Q: The target is a WH1 domain-containing protein from Spirurina, possibly just one domain of it: MLNASENEILYSLLGHDCISLAAGVVQLLRADPHNARVWTRAHVGVVSLVKDYPKRSYFLRLYEIFKNKFVWEQMLYKNFRVSSTATCPNLLTFEGDECMYGLNFSDREEAINFKAHLDKRFEQEQKTGRCN

The starting design is a 76-residue minibinder: MRRRREFDEIIPSDSNREIYLLFRMGLALKELAERAERSSDARESRRLAEEYEKAERAYDRASRRLDRRFLQALQA

Backbone model:
């Protein structure tokens, strides 16, 4: 769970006209689409579900906050959703632009909250025209 | 085509704790750097920089250990 100082850093990195809807401390996992045994990335940082008003889109953005920078992003395409399993409740997986990705959360409550936000967005998208 | 979908086969059982500890080590590095920049005492600033270098080596070792454990899970 991010403290006030850490959130302040995150908000500074978000920039104007972007809002963080959920965040957590994660290890980003990237799988080779042809060989699940090959991993090219093992960064640890803060992932945020970002509403980017100028781009009119939602993103997953990863920040190395002690380096004050973005290191990775994924735009939420139509029908974007994440998966989890009972054996790894802190791990959220999804198909990204280049490959399968995993967000391995350090804290279970952060993972649950993050997934809940993503699931709500997915559900609202599926209800087309019923509600905002 | 065969699907290779078992991410949970590659996650070490205690990796969540290591991720948390690594994150905390990163924040300690940031705090040390900021304290060193703010210090008006050259001796204290040098001491803090030396602590930063030691902590940075510990951070790097922990990061590599986390990566190594992840790779070991893949070999199973």
């Amino acid at each position: 769970m991010l403290n006030a100082s850490e959130n302040e850093i995150l908000y500074s990195l978000l920039g104007h006209d972007c809002i963080s809807l959920a965040a957590g401390v994660v290890q980003l996992l990237r799988a080779d689409p042809h060989n699940a045994r090959v991993w090219t990335r093992a960064h640890v940082g803060v992932v945020s579900l970002v509403k980017d008003y100028p781009k009119r889109s939602y993103f997953l953005r990863l920040y190395e906050i002690f380096k004050n920078k973005f290191v990775w992003e994924q735009m939420l395409y139509k029908n974007f959703r994440v998966s989890s399993t009972a054996t790894c409740p802190n791990l959220l997986t999804f198909e990204g632009d280049e490959c399968m990705y995993g967000l391995n959360f350090s804290d279970r409550e952060e993972a649950i909250n993050f997934k809940a936000h993503l699931d709500k967005r997915f559900e609202q998208e599926q209800k087309t025209g019923r509600c905002n | 085509m065969r699907r290779r979908r078992e991410f949970d086969e590659i996650i070490p059982s205690d990796s969540n704790r290591e991720i948390y500890l690594l994150f905390r080590m990163g924040l300690a590095l940031k705090e040390l750097a900021e304290r060193a920049e703010r210090s008006s005492d050259a001796r204290e600033s040098r001491r803090l920089a030396e602590e930063y270098e030691k902590a940075e080596r510990a951070y790097d070792r922990a990061s590599r250990r986390l990566d190594r454990r992840f790779l070991q899970a893949l070999q199973a």

Where do they meet?

A: The binder's first helix lays I19 and F23 against target strands around V25, V26 and V46, while its S15 and N16 hydrogen-bond to target N104. Binder L27, K30 and Y59 gather around target I65 and F66. The opening loop reaches target C88 and L91, and the second helix extends to target L29 and R37. All structures and outcomes here are computed predictions, not measurements.

Q: Would a candidate with binder substitutions S15N and Y59D be preferred over the start?

A: No, the start is predicted to bind better and remains the working design. Its S15 hydrogen-bonds to target N104, and its Y59 rests on target F66. The candidate cannot be placed reliably, so either change could be responsible.

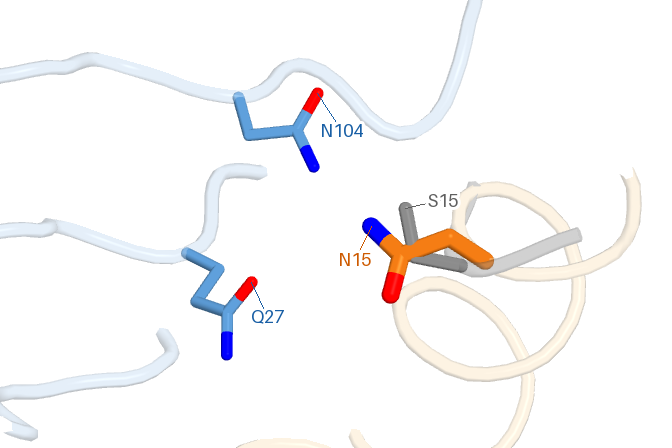
S15N beside target Q27 and N104, with the old side chain gray, the new one orange and target residues blue. Throughout, dashed lines are the polar contacts of just the one model drawn; some don't hold up in repeat predictions, and the text doesn't count them.

Q: Do I19E and F23L strengthen the binder's hold?

A: No, predicted binding gets much weaker, with no dependable pose. Binder I19 normally covers target V26 and Q27, and F23 meets target V25, V46 and I65. Burying a charge and shrinking an aromatic side chain may both suit this largely nonpolar surface poorly.

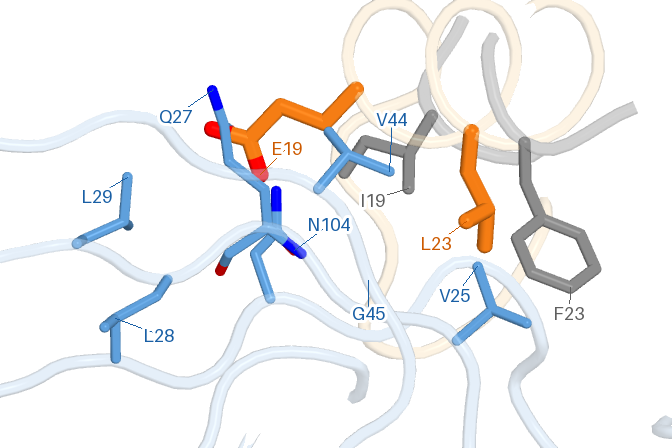
I19E and F23L overlaid on the earlier pose, near target V25, Q27 and V44.

Q: How do R3G and I10R change affinity?

A: They probably leave predicted affinity unchanged, and neither is kept. Loop position 3 has no lasting contact either way, and position 10, previously free, only grazes target R37.

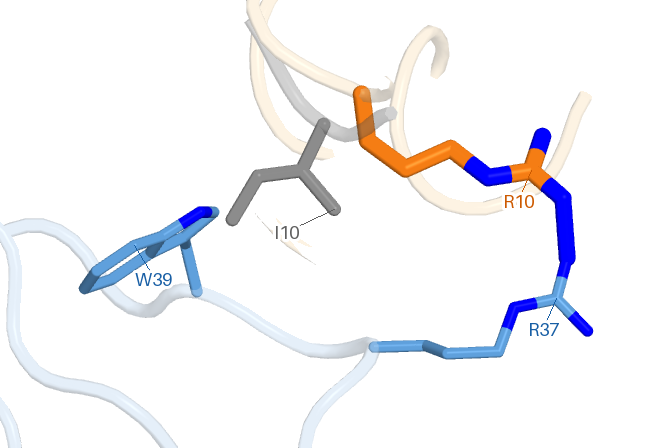
I10R near target R37 and W39.

Q: Would F23K with L27V be preferred?

A: No, the working design is expected to bind far better. The candidate's placement is uncertain, but lysine plausibly fits badly where F23 covers target valines, and valine may fall short of L27's contacts with target E6 and I65.

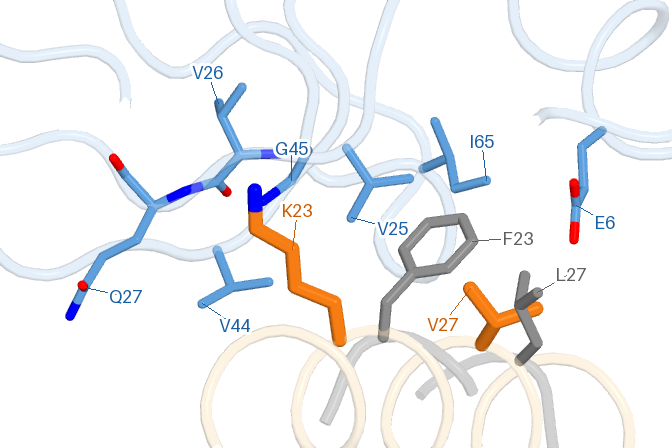
F23K and L27V overlaid on the earlier pose, near target E6, V25 and I65.

Q: Do I11T and K30R tighten the hold?

A: No, modelled binding stays roughly where it was. Binder R30 still lies against target I9 and F66, adding hydrogen bonds to N68 and the I65 backbone. But binder T11 loses target L91 and only brushes C88. Gain and loss may cancel, and neither substitution is carried forward.

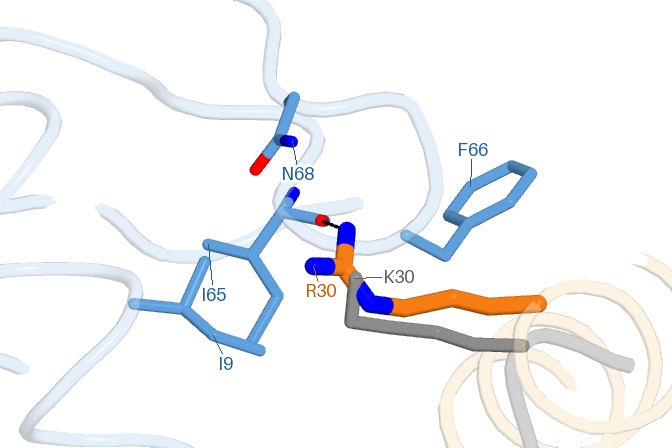
K30R among target I9, I65, F66 and N68.

Q: What do I11N and F70I do to affinity?

A: They probably lower it, by the prediction, which gives no trustworthy pose. Binder I11 ordinarily sits on target C88 and L91, and F70 on target L29, so nonpolar contact may suffer in both places.

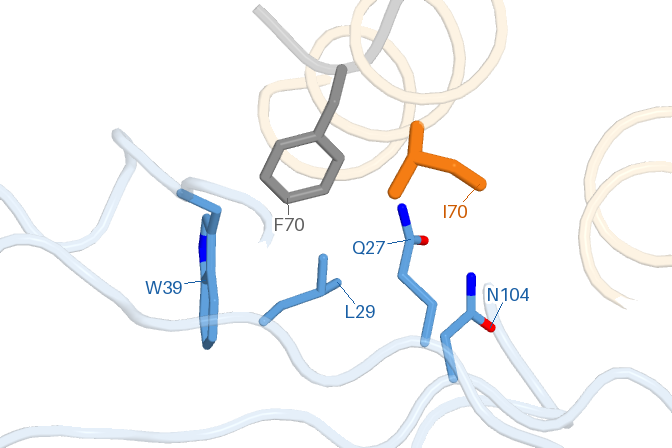
F70I near target Q27, L29 and W39.

Q: Would F23M with Y59D engage the target better?

A: No, the working design is predicted to bind better. The candidate, which has no clear placement, removes the rings facing target V25 and F66. Both candidates containing Y59D fare worse, casting suspicion on that aspartate without isolating it.

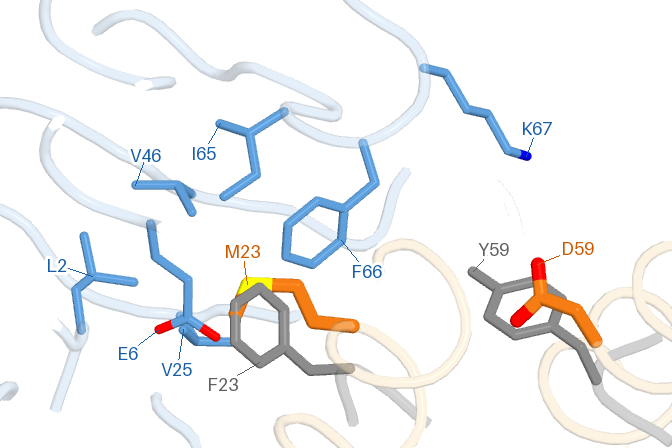
F23M and Y59D near target V25, V46, I65 and F66.

Q: Do I19L and F23I strengthen binding?

A: No, computed binding is much weaker, and the pose is unresolved. Both side chains stay hydrophobic, which suggests that the target surface around V25 and V26 needs particular shapes as well as nonpolar chemistry.

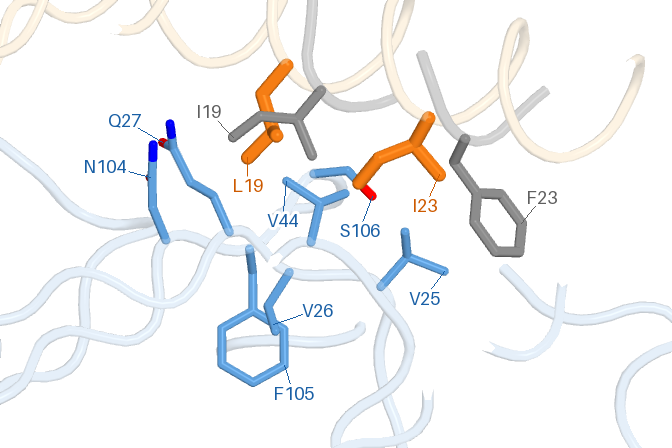
I19L and F23I near target V25, V26, Q27 and V44.

Q: How do N16L and K30F affect affinity?

A: They are expected to lower it. Leucine cannot make binder N16's side-chain hydrogen bonds to target N104 and the F105 backbone, and phenylalanine replaces a flexible, charged chain beside target I9 and F66. Without a reliable pose, the cause stays open.

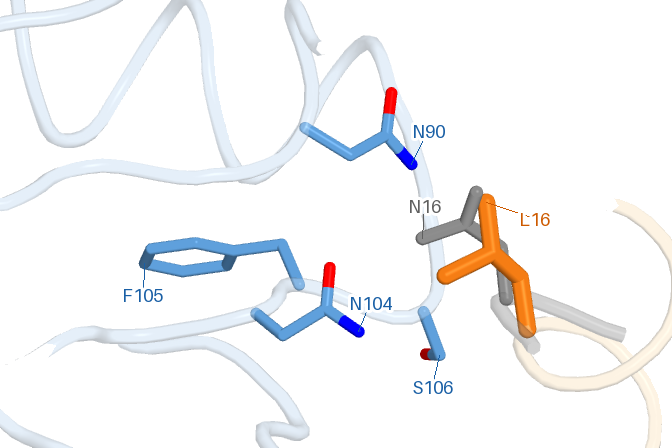
N16L near target N90, N104, F105 and S106.

Q: Would R4I with F7A be favored?

A: No, neither design is predicted to bind better, so the working design stays. Binder F7 gives up its patch around target A31, T93 and M100. In a shifted pose, A7 meets target W39, and position 4, formerly skimming target A31 and M100, settles on T93. The loop seems adaptable.

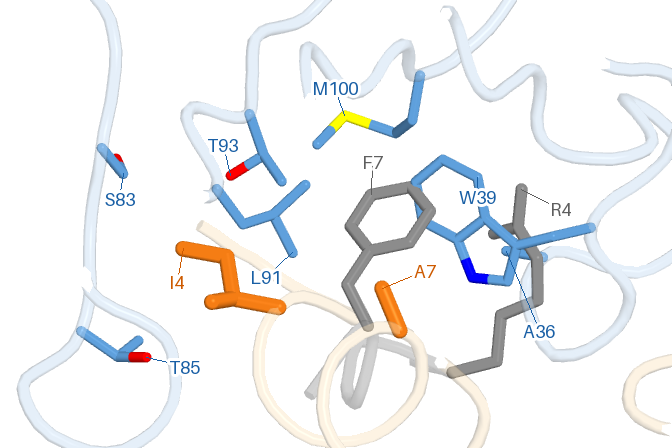
F7A and R4I near target W39, T93 and M100.

Q: Do R5F and D8Y improve the grip?

A: No, predicted binding is about level, and neither is kept. Position 5 stays unengaged, and Y8 loses D8's hydrogen bond to target T87 and contact with C88. The pose moves and binder S63 and D67 engage target R41, perhaps compensating.

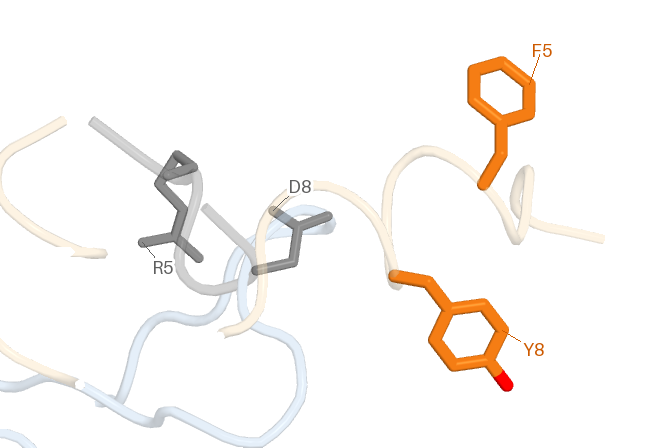
D8Y and R5F, with the old binder overlaid on the new pose.

Q: How does D8Y change affinity when paired with N16G?

A: The pair probably raises it, by the prediction, and joins the working design. Here binder Y8 lies against target T85 and C88, trading a hydrogen bond for ring packing. G16 gives up asparagine's hydrogen bonds and only skims target F105 and S106. Since the candidate with leucine there fares worse, a small residue may help the helix settle, though neither substitution is tested alone.

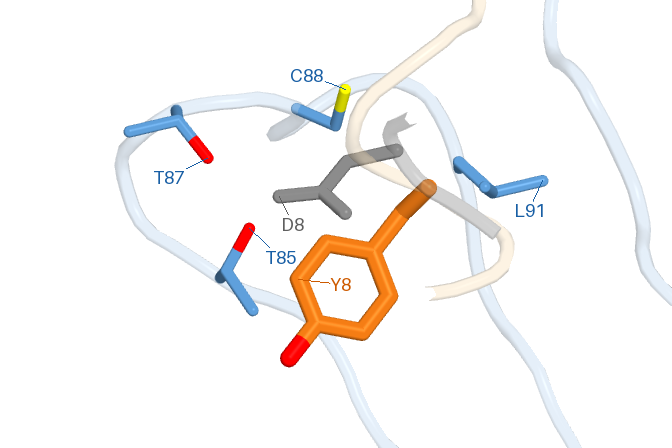
D8Y beside target T85, T87, C88 and L91.

Q: Would R24K with Y59R be preferred over that design?

A: Yes, it is predicted to bind far better, and both are carried forward. The contacts hardly explain so large a gain: position 24 keeps its salt bridge to target E6, position 59 still leans on target F66, and binder L27 gains F66 while K30 loses target I65. Arginine can lie along an aromatic ring, which might suit position 59 better than short, negative aspartate.

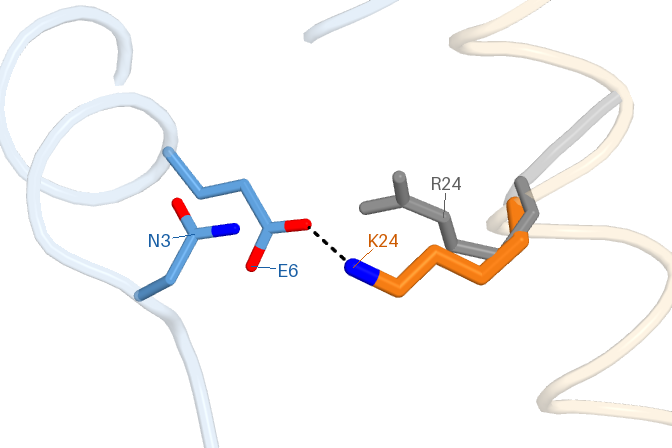
R24K near target N3 and E6.

Q: Do binder substitutions L29M and S63D strengthen the hold?

A: Yes, modelled binding strengthens, and both enter the working design. Binder S63 has no steady partner, whereas D63 forms a salt bridge and a backbone hydrogen bond with target R41. Binder L66 also gains R41. Position 29 stays off the interface, so the charge pairing is the likelier cause, though unproven.

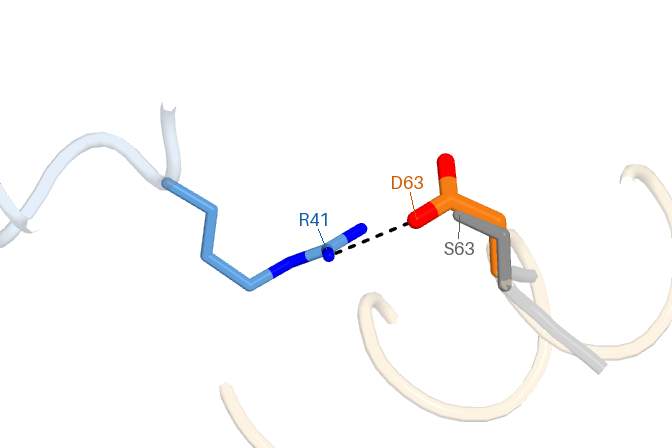
S63D beside target R41.

Q: How do R4I and S13N change affinity?

A: They probably lower predicted affinity, so they are dropped. Binder I4 gains target M100, and position 13 remains unengaged. Elsewhere, binder F23 loses target F66 and D63 loses its backbone hydrogen bond to target R41, so the cost may be indirect.

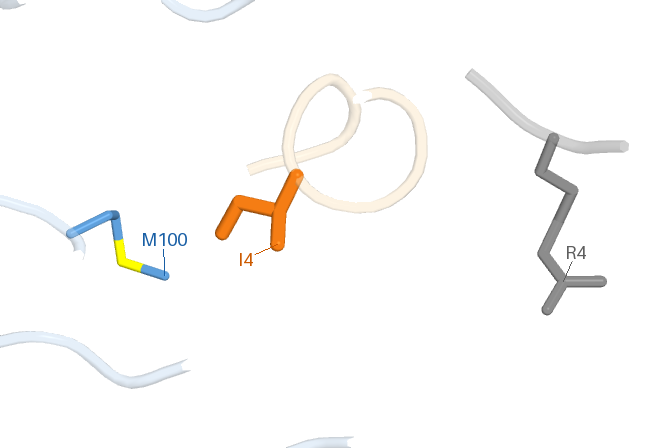
R4I near target M100, with the old binder overlaid on the new pose.

Q: Would R4I with K30Y be preferred?

A: No, the working design is expected to bind better. I4 again reaches target M100, and Y30 touches target I9 as well as lysine's partner, F66. However, binder L27 loses target E6 and I65, hinting that the ring disturbs neighboring packing.

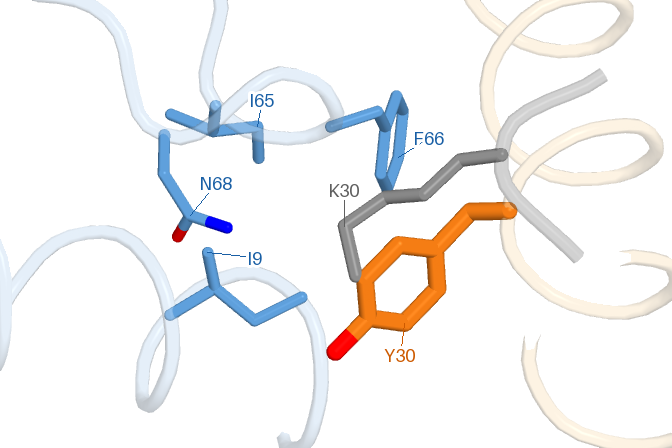
K30Y among target I9, I65, F66 and N68.

Q: Do R5N and R59P strengthen binding?

A: No, predicted binding gets much weaker. Position 5 loses only a faint touch on target R37, but P59 leaves target F66, and the pose shifts. Proline lacks the backbone hydrogen a helix relies on, so it may also distort the second helix.

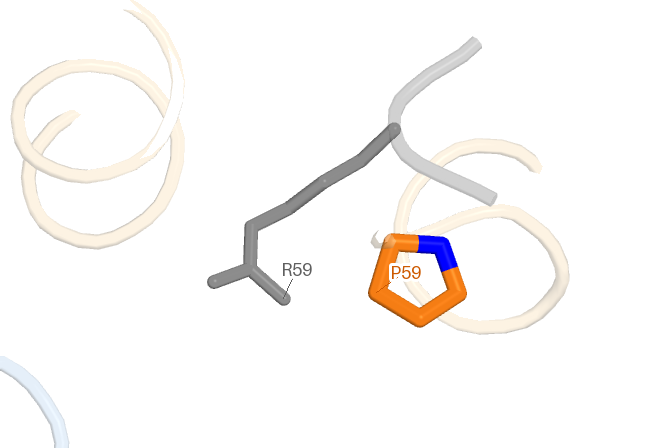
R59P, with the old binder overlaid on the new pose.

Q: What happens to affinity with Y20T and K30L?

A: It is predicted to fall sharply. Binder Y20 rests on target S106, which T20 scarcely reaches. L30 keeps target F66 and adds I9, yet binder F23 and L27 both lose F66. Either substitution could be unsettling the first helix.

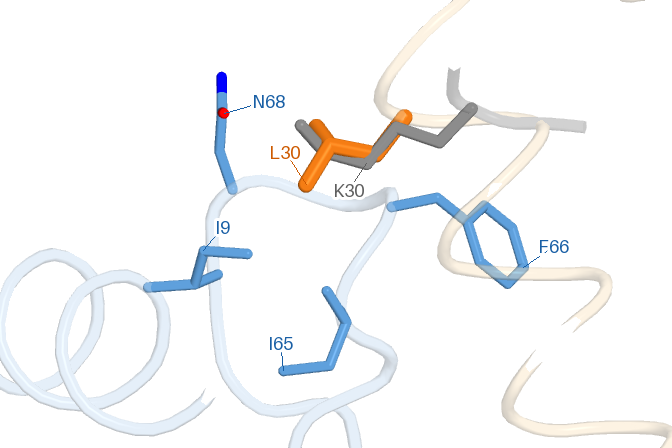
K30L among target I9, I65, F66 and N68.

Q: Would G26I with F70D be favored?

A: No, the working design is computed to bind far better. I26 presses on target F66, which glycine only grazes, while D70 loses F70's contacts with target L29 and R41. The pose shifts, perhaps from crowding, the missing ring, or both.

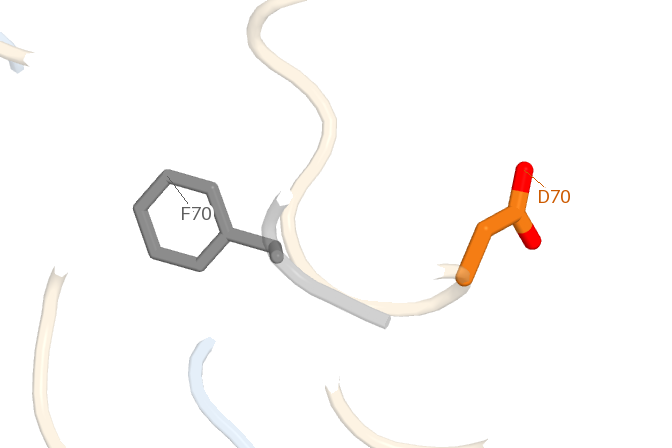
F70D, with the old binder overlaid on the new pose.

Q: Which design comes out best overall?

A: The one carrying D8Y, N16G, R24K, L29M, Y59R and S63D, which has a confident modelled interface and is predicted to bind far better than the start: MRRRREFYEIIPSDSGREIYLLFKMGLAMKELAERAERSSDARESRRLAEEYEKAERARDRADRRLDRRFLQALQA

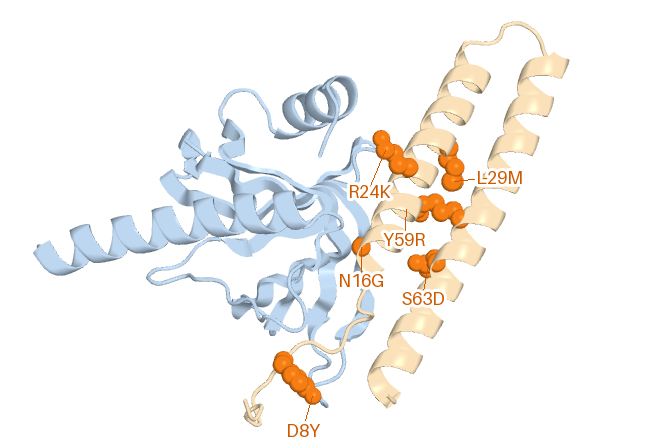
The whole final complex, with the target pale blue, the binder pale orange and side chains that differ from the start as orange spheres.

Q: What does this target want from a binder?

A: The predictions favor a closely fitted hydrophobic center, with binder I19 and F23 on the target's valine-rich strands and L27 against target I65 and F66. Around that F66, they favor long, positive side chains at binder positions 30 and 59, with glycine at 26. Polar partners flank the center: binder K24 for target E6, S15 for target N104, and D63 and D67 for target R41. Binder Y20 rests on target S106 and F70 on target L29 and R41, and G16 is favored together with Y8. The opening loop is more forgiving.

They disfavor charging or reshaping binder positions 19 and 23, aspartate or proline at 59, leucine or an aromatic ring at 30, and losing the ring at 70. Because the substitutions come in pairs, each single-position preference remains an inference.